# Greasy Patch, Polar Rim: Designing a Nanobody against an Adhesin-like Domain

## The site and the starting design

The target was a surface-adhesin protein E-like domain-containing protein from Silvimonas; the sequence shown may be only one domain of it. The binder was a nanobody, a single antibody domain that reaches its target mainly through three loops, the CDRs.

The site poses a mixed chemical problem. Aliphatic and aromatic side chains form a greasy patch that water would rather not cover, while charged and polar groups sit around it. A binder must bury the first kind and find suitable partners for the second, often with neighboring residues of one loop.

Every structure and every binding outcome described here was computed, and none was measured in a laboratory.

Target sequence: MLPLLLATTLFSLDGTNQIDMDSVKRMGNVVTVRMATSGLKLDKDPRIANALSDLELDCTAHKARIVDSFYFDQGYKLVNKTPPHDSKLTPYTDDSVFALVEAKLCDVPALLPAPAPASTK

Starting nanobody sequence: EVQLVESGGGLVQPGGSLRLSCAASGRTFSDYVMAWFRQAPGQEREFVAGIGRSSGTTLYADSVRGRFTNSRDNSKNTLYLQMNSLRAEDTAVYYCAAELLGLGLPSPDENDYGYWGQGTLVTVSS

Residues are numbered sequentially along each chain as shown, not by an antibody numbering scheme.

In the starting model, the nanobody's long CDR3 did most of the work. Its Leu103 lay against target Met35, Ile66, Val97 and Phe98, and its Leu100 and Leu101 met target Tyr71. At the edges, CDR3 Asp109 hydrogen-bonded to target His85, and CDR2 Arg53 hydrogen-bonded to the backbone of target Asp95. Each trial below changed the best design so far, called the parent.

## The CDR3 tip at target Thr90 and Pro91

Trial 1 was P106L, a replacement in the middle of the binder's CDR3. The change seemed to help, by prediction, and Leu106 was carried forward. Pro106 had made only slight contact with target Thr90 and Pro91. Leu106 formed a hydrogen bond from its own backbone to Thr90, and the neighboring binder residue Leu105 now reached target Ala64 and Ile66. The new bond and the wider greasy contact probably both contributed, though their shares cannot be separated.

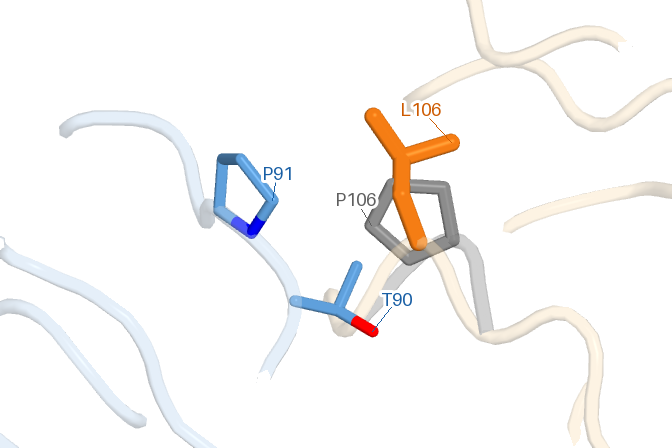
P106L in close-up, with the old side chain gray, the new one orange, and target residues Thr90 and Pro91 blue. In every panel, a dashed line is a polar contact in that particular model; the text counts only contacts that most of the models share.

Trial 2 was L106I, at the same CDR3 position. L106I improved predicted binding, and Ile106 replaced Leu106 in the parent. The backbone bond to target Thr90 stayed, and a second one formed, backbone to backbone, with target Pro91. A contact between binder Tyr115 and target Leu42 was lost. The extra backbone bond is a plausible reason for the gain, since the two side chains are equally greasy and of the same size.

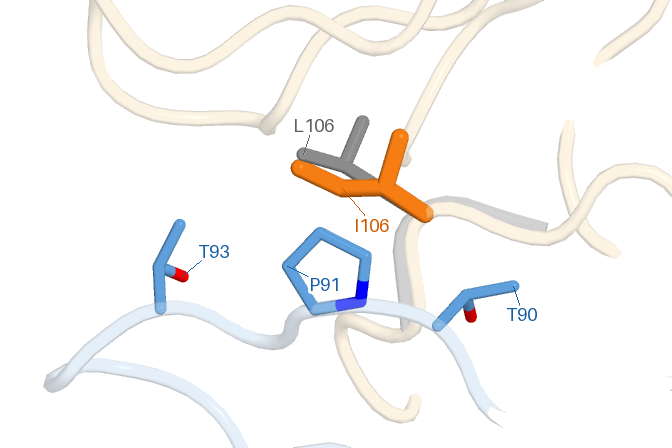
L106I in close-up, with target residues Thr90, Pro91 and Thr93.

## The CDR2 edge and the far arm of CDR3

Trial 3 was T57W, in the binder's CDR2. Relative to the parent, predicted binding persisted unchanged, so Thr57 was kept. In the parent, Thr57 had no steady contact with the target. The large aromatic Trp57 lay against target Pro91, and binder Leu105 gained contact with target Thr90, but Ile106 lost its backbone bond with Pro91. The new contacts may simply have offset the lost bond.

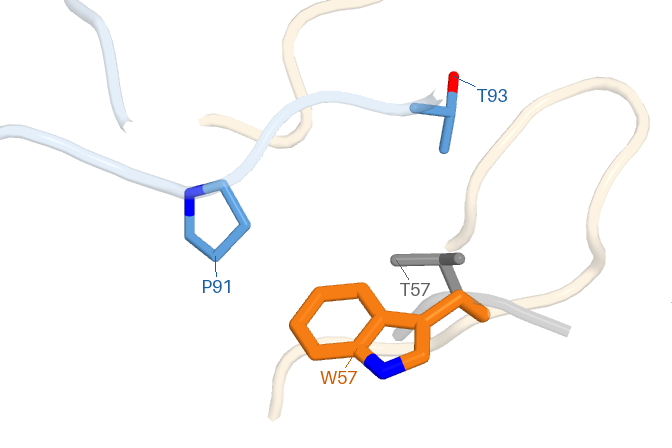
T57W in close-up, with target residues Pro91 and Thr93.

Trial 4 was D112E, toward the end of CDR3. The computed outcome against the parent was negative for binding, and Asp112 stayed. Both the old and the new side chain rested against target Ile66. Elsewhere the model even gained hydrogen bonds, from the backbone of binder Glu1 to target Asp43 and from binder Arg27 to the backbone of target Lys41. Glutamate keeps the charge and is only slightly longer, so the contacts do not explain this loss.

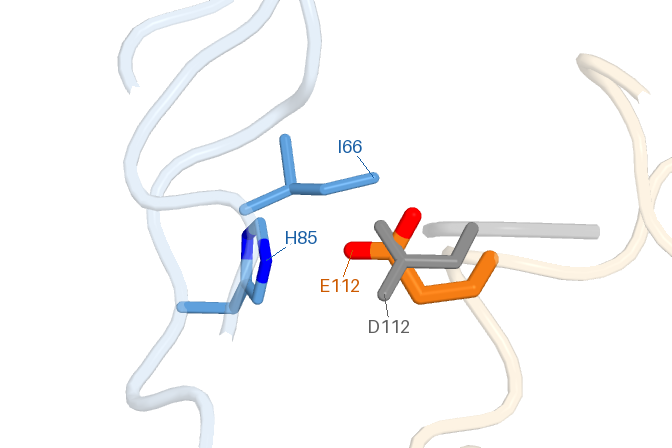
D112E in close-up, with target residues Ile66 and His85.

## The greasy patch beneath CDR3

Trial 5 was L103R, in CDR3. The change seemed to hurt, and the predicted loss was large; Leu103 was retained. Leu103 had covered target Met35, Val97 and Phe98 while sharing a backbone-to-backbone hydrogen bond with Val97. Arg103 kept that bond and added others to target Thr37 and Ser53, but it lost contact with Phe98. The likely reason is that a charged side chain is costly to bury among greasy ones, even when it finds polar partners.

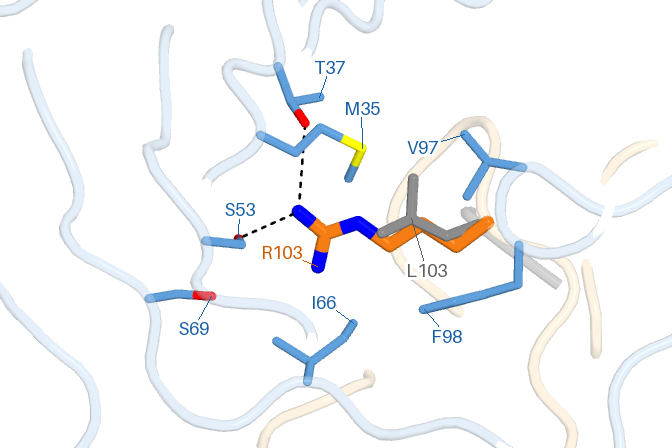
L103R in close-up, with target residues Met35, Thr37, Ser53, Ile66, Ser69, Val97 and Phe98.

Trial 6 was L100P, near the start of CDR3. L100P weakened predicted binding by a wide margin, so the parent stood. Leu100 had touched target Leu42 and Tyr71, whereas Pro100 kept only Leu42. Binder Tyr115 gained a hydrogen bond to the backbone of target Lys41, but Ile106 lost its backbone bond with target Pro91. Proline's smaller side chain probably covers less of the greasy surface, although the shift at Ile106 may also have mattered.

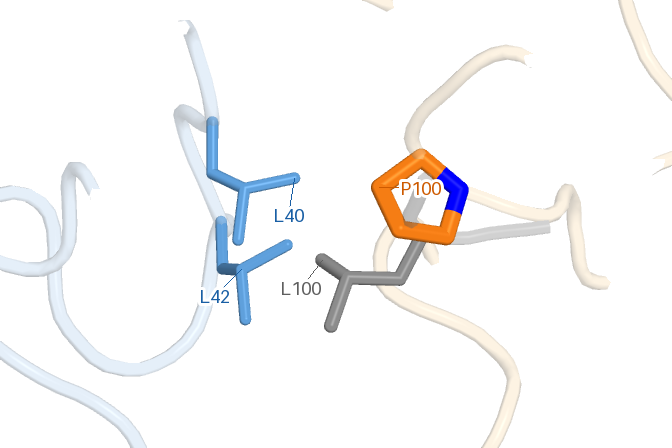
L100P in close-up, with the old binder laid onto the new pose and target residues Leu40 and Leu42 shown.

## Polar contacts on the flanks

Trial 7 was R53N, in CDR2. Relative to the parent, predicted binding deteriorated, and Arg53 was kept. The arginine had formed a salt bridge with target Asp95 and a hydrogen bond to that residue's backbone. Asn53 turned to target Thr93 instead, with a hydrogen bond and side-chain contact. Several greasy contacts also shifted, some gained and some lost. The simplest inference is that neutral asparagine cannot replace the attraction between arginine's positive charge and the aspartate.

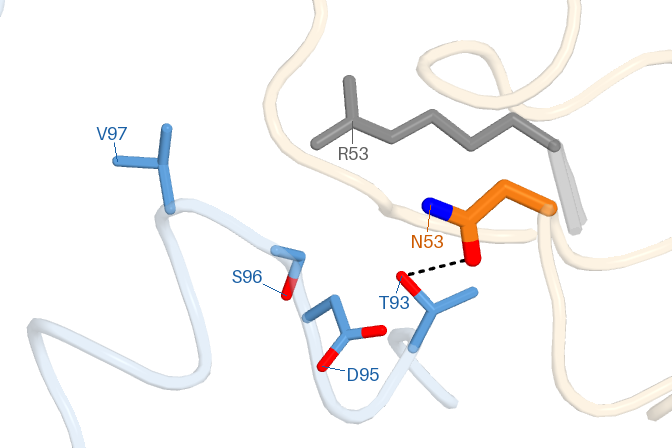
R53N in close-up, with target residues Thr93, Asp95, Ser96 and Val97.

Trial 8 was N111D, in CDR3. The computed outcome against the parent was negative for binding, and Asn111 remained. Asn111 had rested against target Pro83; Asp111 moved to target His85. Binder Glu1 gained a backbone hydrogen bond to target Asp43. The swap added a negative charge without any new salt bridge, which may be why it did not pay, but the contacts give only weak support for that reading.

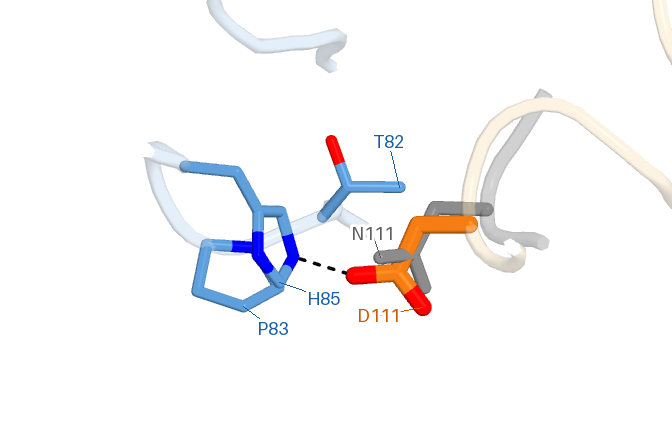
N111D in close-up, with target residues Thr82, Pro83 and His85.

## Binder position 105 over the patch

Trial 9 was L105V, in CDR3. The change seemed to hurt, with a large predicted loss, and Leu105 was retained. In the parent, Leu105 touched target Ala64, Arg65, Ile66 and Phe98. Val105 held only Phe98, while binder Leu103 picked up Ile66. Valine is just as greasy in kind but shorter, so it probably leaves part of the patch uncovered.

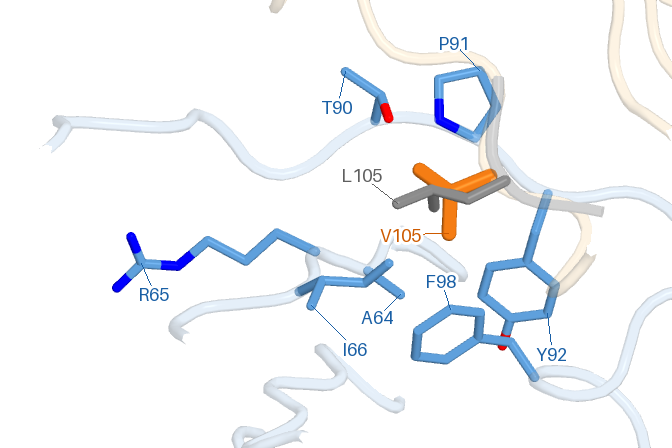
L105V in close-up, with target residues Ala64, Arg65, Ile66, Thr90, Pro91, Tyr92 and Phe98.

Trial 10 was L105P, at the same position. L105P weakened predicted binding, again by a wide margin, and the parent was unchanged. Pro105 kept target Ala64 and Phe98 but lost Arg65 and Ile66. The disturbance spread: binder Arg53 lost its salt bridge with target Asp95, Pro108 its contact with Thr90, and Asp112 its contact with Ile66. As with valine, a side chain smaller than leucine probably covers too little here.

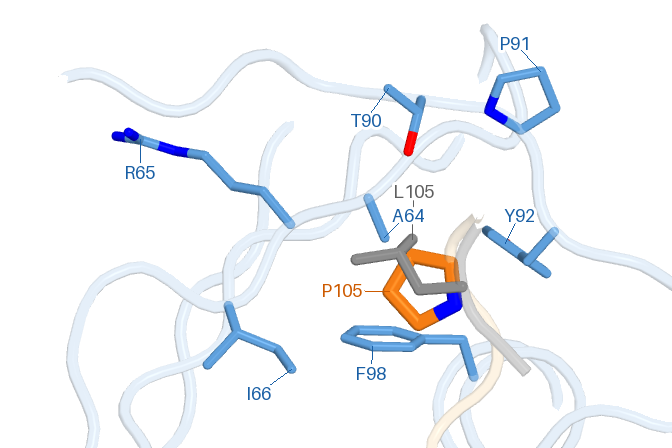
L105P in close-up, with target residues Ala64, Arg65, Ile66, Thr90, Pro91, Tyr92 and Phe98.

## The Asp43 corner and the His85 side

Trial 11 was Y115K, at the end of CDR3. Relative to the parent, predicted binding deteriorated, and Tyr115 stayed. Both side chains lay against target Asp43. A lysine beside an aspartate sounds attractive on paper, yet no salt bridge appeared between them, and binder Arg53 lost its own with target Asp95. That distant loss may account for part of the result; the local contacts do not.

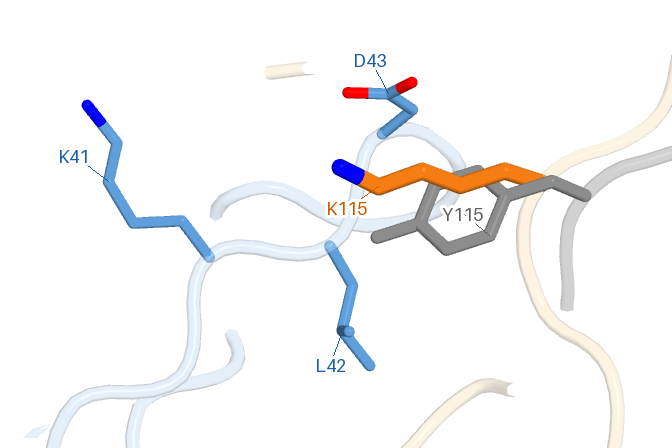
Y115K in close-up, with target residues Lys41, Leu42 and Asp43.

Trial 12 was S107K, in the middle of CDR3. The computed outcome against the parent was strongly negative for binding, so Ser107 was kept. Ser107 had only grazed target Thr90. The model could not place Lys107 with any confidence, so its contacts cannot be read. One cautious inference is that a long, charged side chain finds no settled home at this position.

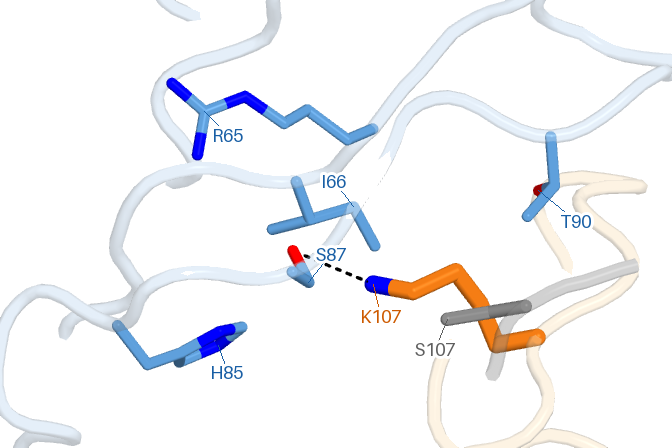
S107K in close-up, with target residues Arg65, Ile66, His85, Ser87 and Thr90.

Trial 13 was D109S, also in CDR3. The change seemed to hurt, by prediction, and Asp109 was retained. Asp109 had hydrogen-bonded to target His85 and lain against both His85 and Ser87. Ser109 made only marginal contact with the two and no hydrogen bond. Serine is shorter and uncharged, so it probably cannot take over the aspartate's role.

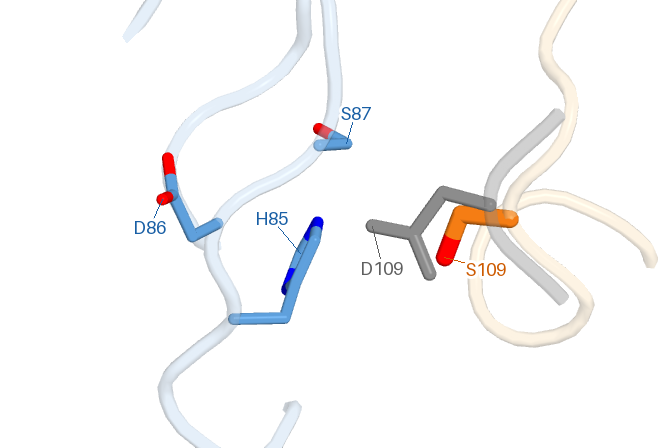
D109S in close-up, with target residues His85, Asp86 and Ser87.

## The CDR3 tip and target Lys88

Trial 14 was P108E, in CDR3. P108E improved predicted binding, and Glu108 joined Ile106 in the parent. Pro108 had rested against target Thr90. Glu108 gave up that contact and formed a salt bridge with target Lys88. Attraction between opposite charges is the likely reason: proline had nothing to offer the lysine.

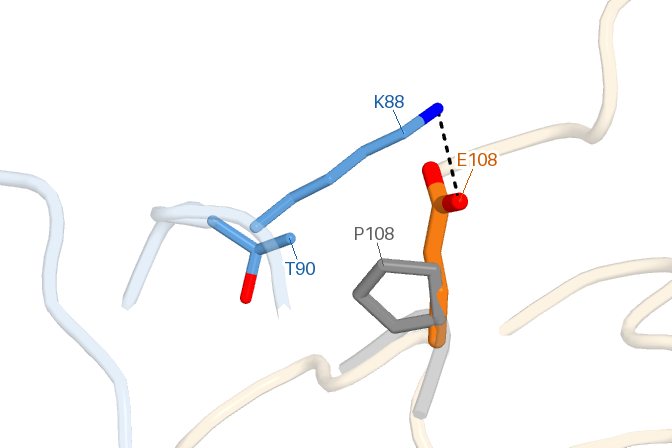
P108E in close-up, with target residues Lys88 and Thr90.

Trial 15 was I106S, returning to the position changed in the first two trials. Relative to the parent, predicted binding deteriorated, and Ile106 stayed. Ser106 kept the backbone hydrogen bond to target Thr90 but lost the one with Pro91. It also replaced a greasy side chain with a small polar one. Either change could be responsible, but T57W had lost the same Pro91 bond without a predicted penalty, so the missing bond alone may not be the whole story.

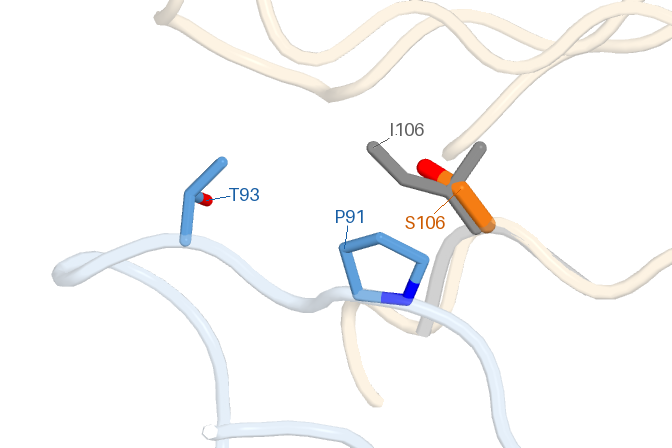
I106S in close-up, with target residues Pro91 and Thr93.

## The final design

The best design was therefore the parent left after trial 14, which differs from the start by P106I + P108E. Its predicted binding was far better than that of the starting design, and its interface was modelled with confidence.

Final nanobody sequence: EVQLVESGGGLVQPGGSLRLSCAASGRTFSDYVMAWFRQAPGQEREFVAGIGRSSGTTLYADSVRGRFTNSRDNSKNTLYLQMNSLRAEDTAVYYCAAELLGLGLISEDENDYGYWGQGTLVTVSS

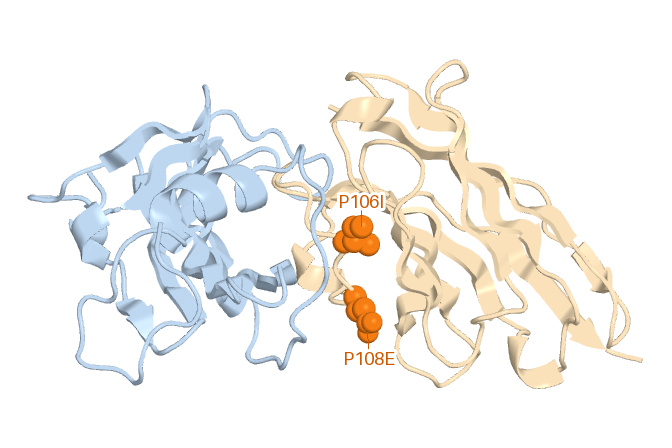
The whole final complex, with the target pale blue, the binder pale orange, and the side chains that differ from the start shown as orange spheres.

## What this target wants from a binder

The predictions favor a CDR3 that covers the greasy patch with leucines. Binder Leu103 meets target Met35, Val97 and Phe98, and Leu105 meets Ala64, Arg65, Ile66 and Phe98. Leu100 meets Leu42 and Tyr71. Charge at 103, a shorter side chain at 105, or proline at 100 or 105 all brought large predicted losses. Leu101 also lies on the patch, against target Leu40, but it was never varied.

At position 106, the predictions favor a greasy side chain other than proline, with isoleucine ahead of leucine. Its backbone bonds to target Thr90 and Pro91 go with that preference, though their separate worth is unsettled.

Around the rim, charge pays where it meets its opposite. The predictions favor glutamate at 108 facing target Lys88, and arginine at 53 near Asp95, where its hydrogen bond to the backbone persists in the final model. They also favor aspartate at 109, bonded to His85. Charge placed without such a partner did poorly: lysine at 107 or 115 and aspartate at 111 were all predicted to weaken binding.

Some preferences are firmer than their explanations. Asp112 and Tyr115 were better kept, for reasons the contacts leave open. Position 57 looks tolerant, since even a tryptophan there made no predicted difference. The general habit to take away is to ask first whether a position faces the greasy patch or the polar rim, and then to match size in the one and charge in the other.